The target was a Myxococcota protein containing a co-chaperone DjlA N-terminal domain.

Target sequence: MDTRTAKCLLLTKVLVADGIMTENERGFLDGAMNRMGLSPDERRRVLNLDGWDDAEQALVGLSNEEKQELVGQLVDAASSDGRLSPLEAQMVKRISAALGVQS

Starting binder, a 119-residue nanobody: QVQLVESGGGLVQAGGSLRLSCAASGSISDDNTNGWYRQAPGKQRELVAAIILVNYTKYADSVKGRFTISRDNAKNTVYLQMNSLKPGDTAVYYCNLQDYTGLSSDDYWGQGTQVTVSS

Structure prediction before any mutation:
Amino acid sequence: MDTRTAKCLLLTKVLVADGIMTENERGFLDGAMNRMGLSPDERRRVLNLDGWDDAEQALVGLSNEEKQELVGQLVDAASSDGRLSPLEAQMVKRISAALGVQS
Amino acid sequence: QVQLVESGGGLVQAGGSLRLSCAASGSISDDNTNGWYRQAPGKQRELVAAIILVNYTKYADSVKGRFTISRDNAKNTVYLQMNSLKPGDTAVYYCNLQDYTGLSSDDYWGQGTQVTVSS
Repeated sequence: MDTRTAKCLLLTKVLVADGIMTENERGFLDGAMNRMGLSPDERRRVLNLDGWDDAEQALVGLSNEEKQELVGQLVDAASSDGRLSPLEAQMVKRISAALGVQS
Repeated sequence: QVQLVESGGGLVQAGGSLRLSCAASGSISDDNTNGWYRQAPGKQRELVAAIILVNYTKYADSVKGRFTISRDNAKNTVYLQMNSLKPGDTAVYYCNLQDYTGLSSDDYWGQGTQVTVSS
């Protein structure tokens, strides 16, 4: 799995942690996919959480600095008012533990 | 039950600096999100700065480069260093703590401290 697609899958998983993705959250995700240059097929996979189970494994090869940056991007996406929901915070912590970094 | 007490507000001339402190009655940790918010008369409360979980910081665009949030877990205290103050920074500043320990978040607010920036 490509690292760009894996990052967007993790982002999607965090943003839907409390349920259905809002229009604002969808806009944020679309912006991220645009910046990473995802193809229409890759975007469809991300929006359907297709391959989410493998996304963490696809990213274990990143440096610790890259993993920390990724977690920061997940937090930034989910915290537009400086606050996370309890389920978003749990998901960020779960992903951070799977990557072997502190959240 | 956590209580938050802000201090360090006051009157300052434009271009000056203030350091706000928020003392928590309980332990704070990297499992929390701590933030500073402000509300000017007739306006809605707005985010100023936050430390989210371990070390992610977020700032309002209007304060970037001028304000710095920091956290001292050993002292159970969150700080806001406010430099190059402008009259538009005049507001009541509130400390916030979200504690994610357990299955739900607990949300705590301080009483606020007034910051007044004279031109």

The site on the target comprised two helical stretches, one bearing Val75 and Asp76 and the other Pro86, Ala89, Val92 and Lys93, and the intervening loop, which included Asp81, Gly82, Arg83 and Leu84. Numbering is sequential along each chain and follows no antibody scheme.

All structures and binding changes came from computational prediction, and none was measured. Each mutant was made from the working design, the best nanobody so far, and replaced it only if predicted binding improved.

## Mutant 1

Gln98Glu/Ser104Met altered CDR3, where Gln98 lay against target Arg83 and hydrogen-bonded to the backbone of target Leu84; Ser104 had no steady partner. Predicted engagement of the target waned. No reliable binding geometry emerged, but glutamate lacks the hydrogen-bond donor of glutamine's amide, which may have mattered.

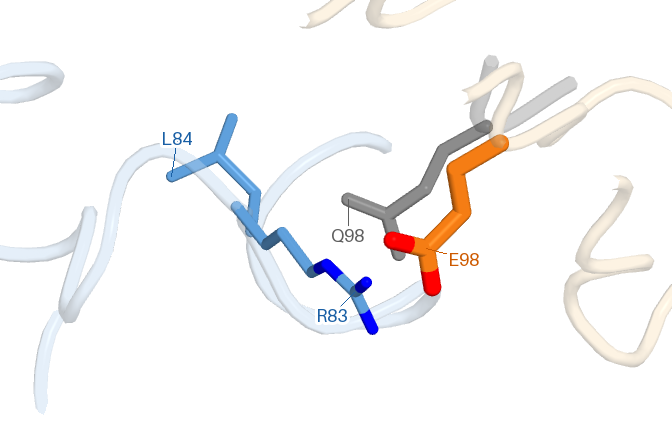
Gln98Glu beside target Arg83 and Leu84, with the old side chain gray, the new one orange and target residues blue. These views use one predicted model apiece and draw its polar contacts as dashes; the text goes by what most predictions agree on, which may be fewer bonds.

## Mutant 2

Asp31Ser/Leu53Asp/Tyr100Met changed all three CDRs. Asp31 had formed a salt bridge with target Lys93, Leu53 had touched target Leu84 and Val92, and Tyr100 had covered target Leu84, Pro86 and Ala89. In silico, affinity declined sharply. The complex could not be modelled confidently, though placing a charge against Leu53's hydrophobic partners was plausibly costly.

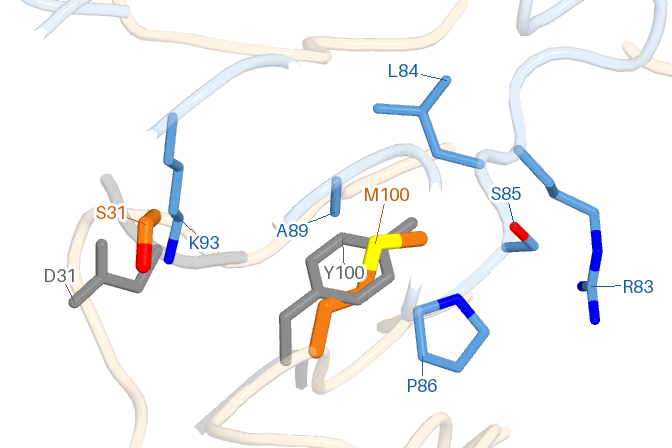
Tyr100Met and Asp31Ser, superimposed on the earlier pose, near target Leu84, Pro86, Ala89 and Lys93.

## Mutant 3

Asp31Asn/Tyr56Ser removed the charge facing target Lys93 and a ring that rested on target Gly72, Val75 and Asp76, hydrogen-bonding to the last. Against the working design, this mutant ranked lower for predicted binding. Its placement was uncertain, but serine was probably too small to cover the helix as tyrosine had.

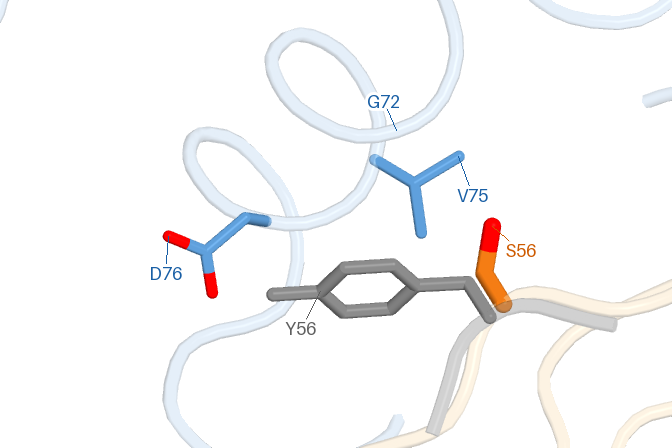
Tyr56Ser beside target Gly72, Val75 and Asp76.

## Mutant 4

Asp31Ile/Tyr100Phe removed the salt bridge to target Lys93 and the hydroxyl bonded to the backbone of target Leu84. Modelled binding improved, and this became the working design. Phe100 still covered target Leu84, Pro86 and Ala89, while Ile31 only grazed target Lys93. The two polar interactions thus appeared dispensable, although neither substitution could be credited alone.

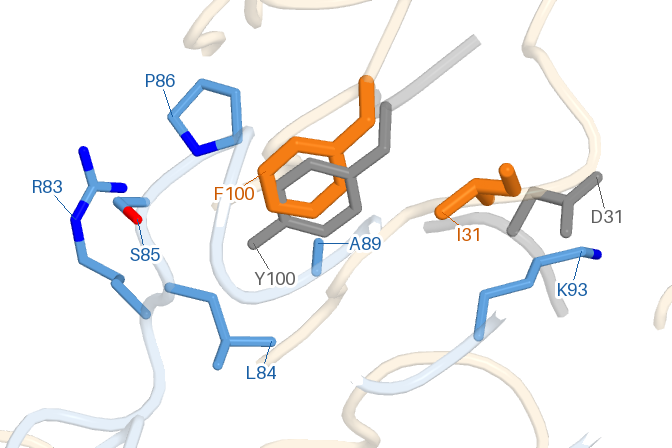
Tyr100Phe and Asp31Ile with target Leu84, Pro86, Ala89 and Lys93.

## Mutant 5

Leu53Asn/Gln98Trp replaced the leucine touching target Leu84, Val92 and Ser103 and the glutamine bonded to the target loop. The predicted affinity trailed far behind that of the working design. No dependable pose was found; lost hydrophobic packing and crowding by tryptophan were both possible causes.

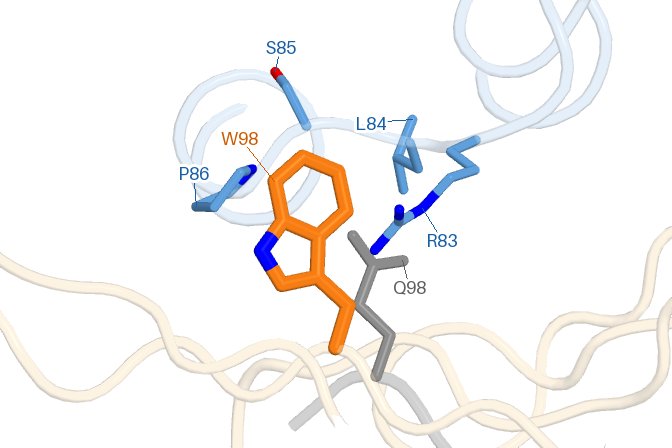
Gln98Trp beside target Arg83, Leu84, Ser85 and Pro86.

## Mutant 6

Val54Gly/Asn55Pro altered CDR2. Val54 had met target Ser103 through packing and a hydrogen bond between backbones, while Asn55 had brushed target Gln68 and Ser103. The mutant was expected to bind more avidly and was carried forward. Neither new residue made steady contact, but binder Leu53 gained packing against target Ala89. Glycine and proline may have favored a turn that seated this neighbor better.

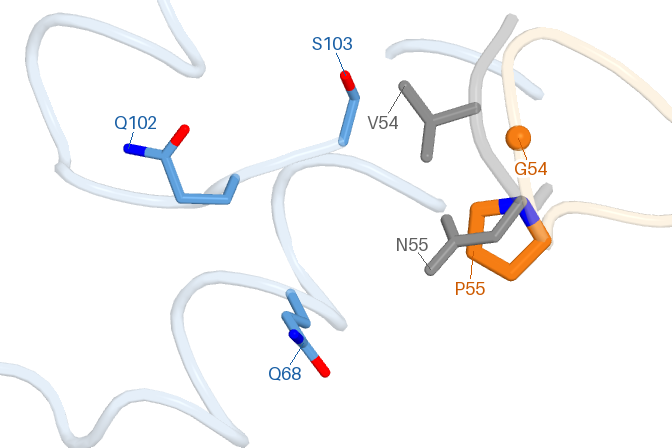
Val54Gly and Asn55Pro near target Gln68, Gln102 and Ser103.

## Mutant 7

Leu53Tyr/Asn96Gln/Gln98Lys changed the leucine on target Ala89 and Val92 and two neighbors of target Arg83, which Asn96 touched lightly and Gln98 closely. Computed engagement waned greatly. Without a trustworthy pose the reason was uncertain, but tyrosine may have been too bulky, and lysine may have repelled the arginine.

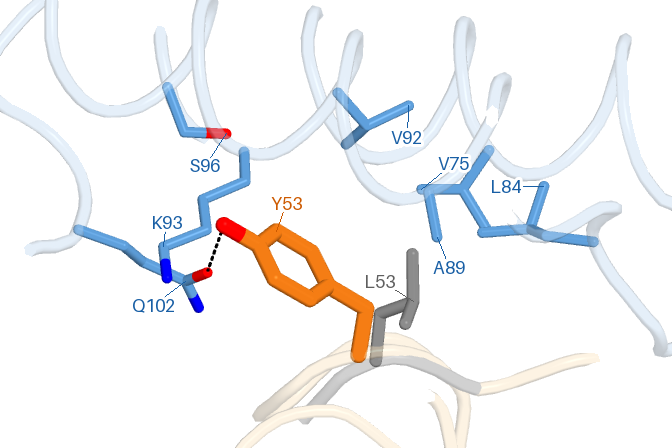
Leu53Tyr among target Val75, Leu84, Ala89, Val92 and Lys93.

## Mutant 8

In Ile52Val/Pro55Ile/Thr101Ser, only Ile52 had steady partners, target Val75, Ser79 and Gly82. In silico, affinity improved, and all three substitutions entered the working design. Val52 retained target Val75 and Gly82, Ile55 reached target Val71 and Gln102, and Ser101 stayed free. Binder Leu53 gained packing with target Leu84, and binder Tyr56 a hydrogen bond to target Asp76, though some other contacts lapsed. Broader packing by CDR2 was a likely explanation.

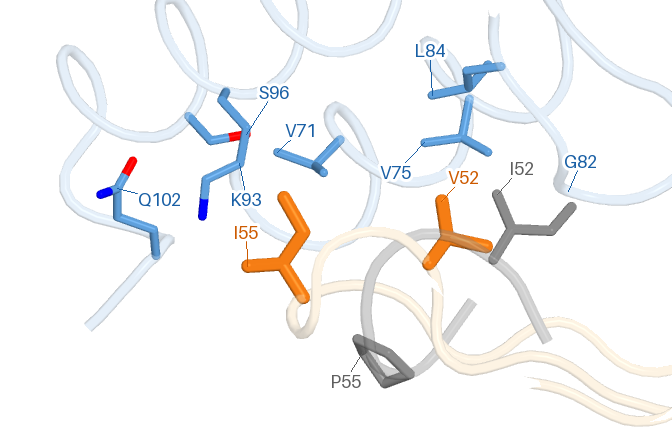
Ile52Val and Pro55Ile with target Val71, Val75, Gly82 and Gln102.

## Mutant 9

Asp30Asn/Asp99Lys/Leu103Gly replaced two aspartates without steady target contacts and a leucine that skimmed target Pro86, Leu87 and Gln90. The mutant ranked far below the working design for predicted binding. Asn30 and Lys99 remained off the target, and Gly103 just reached target Pro86. These small contact changes did not explain the loss.

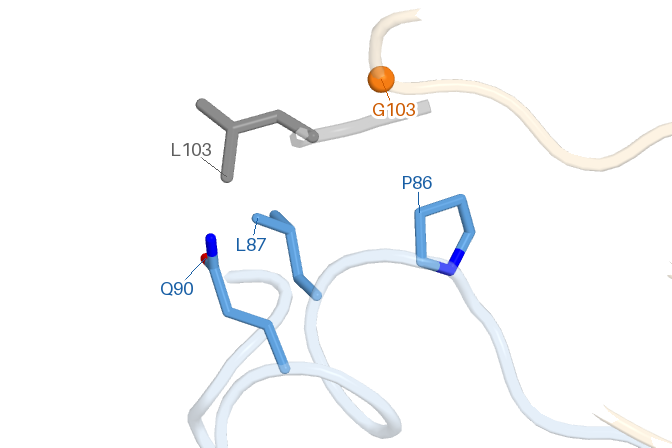
Leu103Gly near target Pro86, Leu87 and Gln90.

## Mutant 10

Asn96Tyr/Ser105Met enlarged a hydrogen-bond partner of target Arg83 and a residue that grazed target Pro86. Modelled binding deteriorated markedly. Tyr96 both bonded to and lay against that arginine, and Met105 pressed on the proline, but binder Gln98 lost its packing with the arginine. The added bulk may have disturbed a better arrangement.

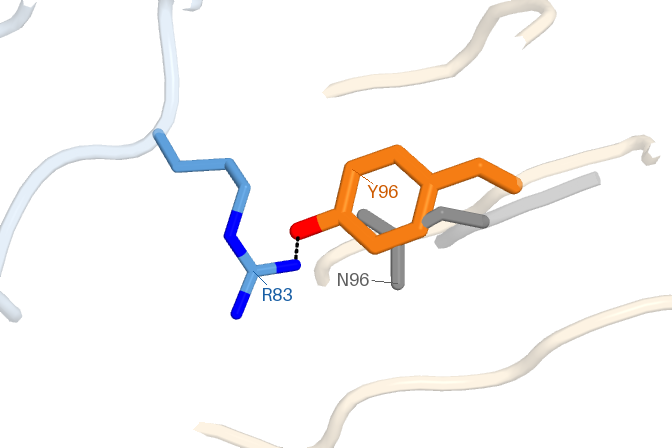
Asn96Tyr beside target Arg83.

## Mutant 11

Ile55Gly/Phe100Tyr removed the side chain touching target Val71 and Gln102 and restored a hydroxyl to the ring on target Pro86 and Ala89. Predicted affinity fell far short of the working design's. Tyr100 regained its backbone bond to target Leu84, but Gly55 had no steady partner, and binder Val52 and Leu53 lost packing against the target loop. A looser CDR2 probably outweighed any benefit of the recovered bond.

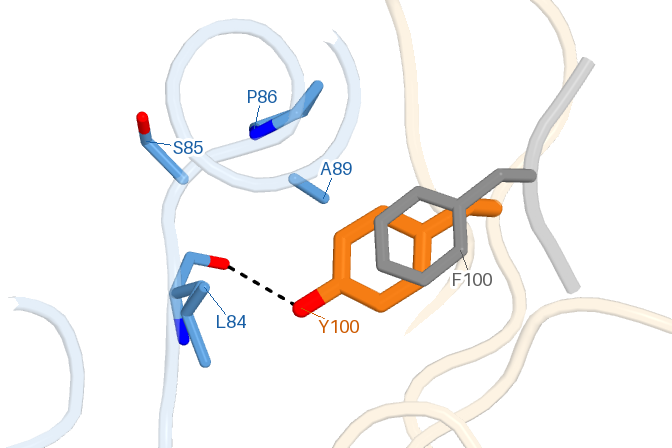
Phe100Tyr with target Leu84, Ser85, Pro86 and Ala89.

## Mutant 12

Lys58Leu/Asn96Gly replaced a lysine that formed a salt bridge with target Asp76 and touched target Asp81, along with the asparagine bonded to target Arg83. The nanobody was expected to bind much less avidly. It could not be placed reliably, perhaps because neither new residue could supply the lost polar interactions.

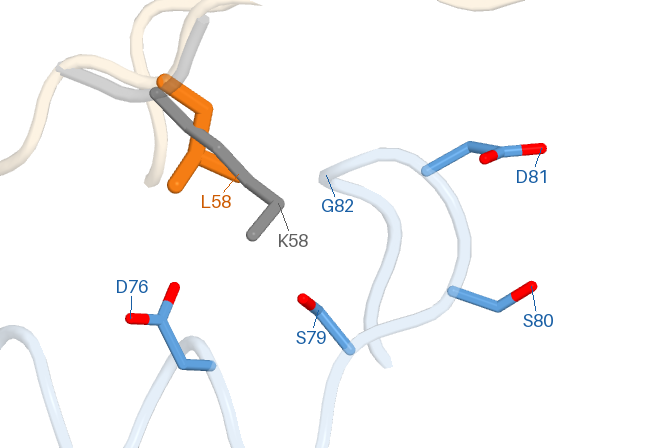
Lys58Leu near target Asp76, Ser79 and Asp81.

## Mutant 13

Gln98Tyr/Phe100Tyr changed the glutamine holding target Arg83 and Leu84 and the ring on target Pro86 and Ala89. Predicted engagement weakened. Tyr98 still lay against the arginine, but the backbone bond to target Leu84 now came from Tyr100. Despite new hydrogen bonds elsewhere, binder Tyr37 lost its hold on target Asp81 and Arg83, suggesting that the loop sat less well against the framework.

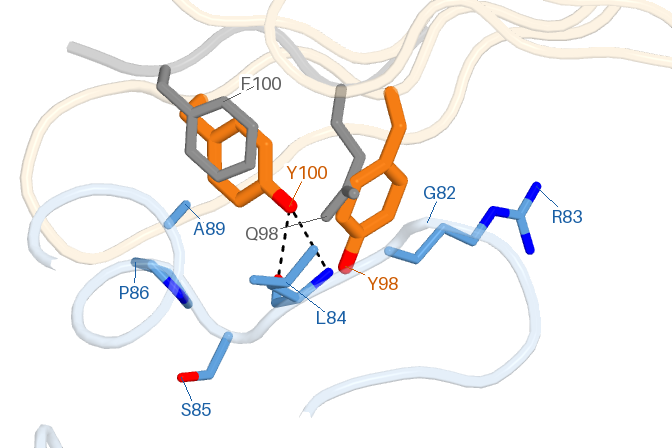
Phe100Tyr and Gln98Tyr with target Arg83, Leu84, Pro86 and Ala89.

## Mutant 14

Gln98Lys/Leu103Gly replaced the same glutamine and the leucine loosely touching target Pro86, Leu87 and Gln90. In silico, affinity dropped steeply. No convincing complex emerged, and a positive charge beside target Arg83 was again a plausible cause.

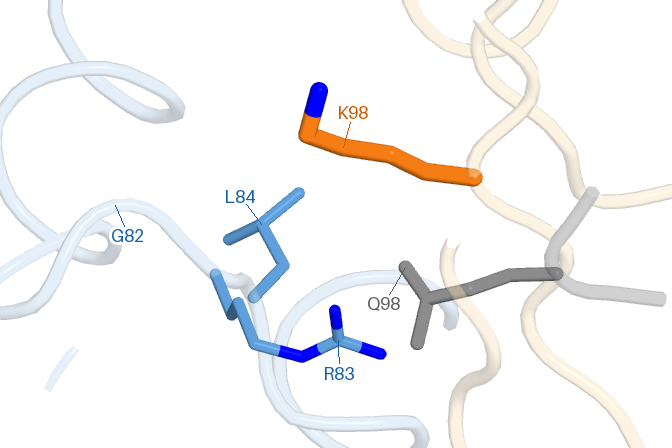
Gln98Lys beside target Gly82, Arg83 and Leu84.

## Mutant 15

Ser104Asp/Asp107Thr changed a serine that brushed target Pro86 and the salt-bridge partner of target Arg83. Compared with the working design, the mutant ranked lower for computed binding. Asp104 remained peripheral, Thr107 scarcely reached the arginine, and binder Asn96 and Gln98 lost their respective bond and packing with it. Asp107 may therefore have positioned the arginine for its other partners.

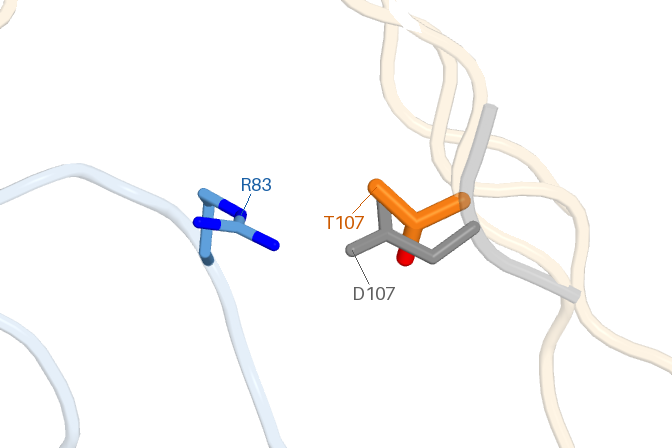
Asp107Thr beside target Arg83.

## Mutant 16

Lys58Phe/Ser105Leu replaced the lysine paired with target Asp76 and a serine at the edge of target Pro86. Predicted binding deteriorated severely. The geometry was unresolved but, as in mutant 12, a hydrophobic residue seemed a poor replacement for a positive charge facing two target aspartates.

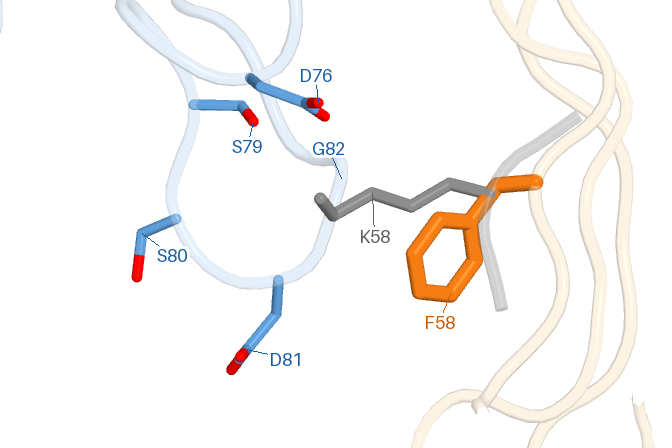
Lys58Phe near target Asp76, Ser79 and Asp81.

## Mutant 17

Ile31Asp/Thr57Lys/Leu103Gly changed an isoleucine now resting on target Lys93, a threonine with no steady partner and the leucine skimming target Pro86, Leu87 and Gln90. Predicted affinity roughly equalled that of the working design, which was retained. Asp31 restored the salt bridge, Lys57 stayed free, and Gly103 grazed target Pro86. Barring compensation, Leu103Gly cost little, which pointed to its companion substitutions in mutants 9 and 14.

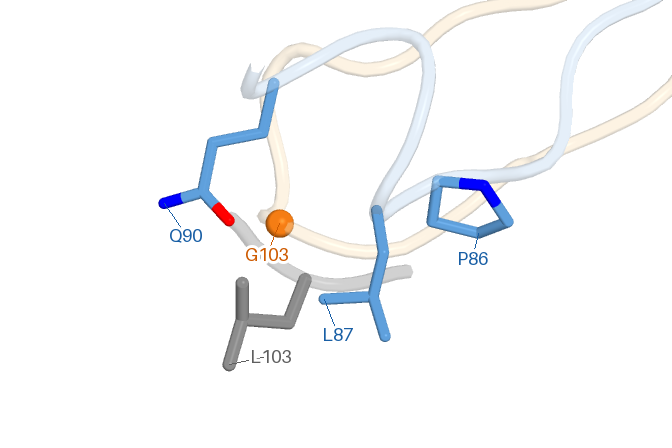
Leu103Gly with target Pro86, Leu87 and Gln90.

## Mutant 18

Leu53Lys/Tyr56Gly/Lys58Asp altered the leucine among target Leu84, Ala89, Val92 and Lys93, and both residues bonded to target Asp76. The mutant was expected to bind far less avidly. No pose was secure, but a charge in a hydrophobic patch, a missing ring and an acid facing acids could each have contributed.

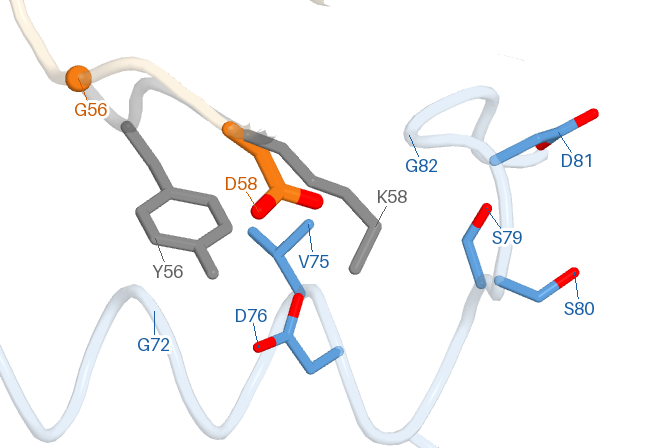
Lys58Asp and Tyr56Gly, superimposed on the earlier pose, near target Gly72, Val75, Asp76 and Asp81.

## Mutant 19

Ile31Leu/Thr33Pro/Leu103Ile changed the residue on target Lys93 and two that lightly touched the target, at Gly82 and around Pro86 respectively. Modelled engagement waned. None of the new residues made steady contact, and binder Asn96 lost its bond to target Arg83, although some packing was gained elsewhere. Altered branching or proline's backbone constraint may have shifted the fit.

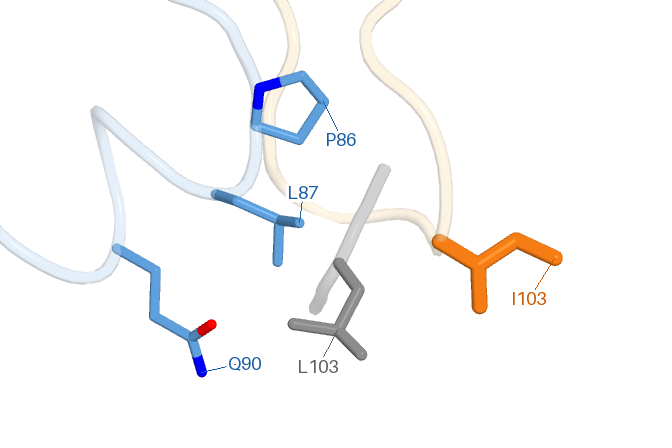
Leu103Ile near target Pro86, Leu87 and Gln90.

## The resulting design

The best design was mutant 8, which differed from the start by Asp31Ile/Ile52Val/Val54Gly/Asn55Ile/Tyr100Phe/Thr101Ser. Its predicted binding was far better than the starting nanobody's, and its interface was modelled with moderate confidence.

Final sequence: QVQLVESGGGLVQAGGSLRLSCAASGSISDINTNGWYRQAPGKQRELVAAIVLGIYTKYADSVKGRFTISRDNAKNTVYLQMNSLKPGDTAVYYCNLQDFSGLSSDDYWGQGTQVTVSS

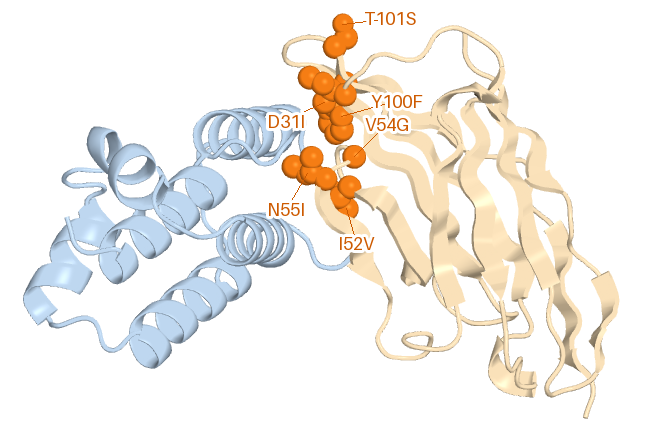
The final complex, with the target pale blue, the binder pale orange and side chains that differ from the start as orange spheres.

The predictions favored hydrophobic coverage of the target's helices: binder Val52 on target Val75, Leu53 on target Ala89 and Val92, Ile55 on target Val71, and aromatic rings at 56 and 100 on target Val75 and Pro86 respectively. They also favored specific polar partners. Binder Lys58 complemented target Asp76, while binder Tyr37, Asn96, Gln98 and Asp107 surrounded target Arg83, with Gln98 also bonding to the backbone of target Leu84. Binder position 31 appeared to accept either isoleucine or aspartate.

Because substitutions always came in groups, these preferences remained inferences. On the binder, the predictions argued against polar or bulky residues at 53, very small ones at 55 or 56, loss of the charge at 58 or 107, and replacement of the amides at 96 and 98.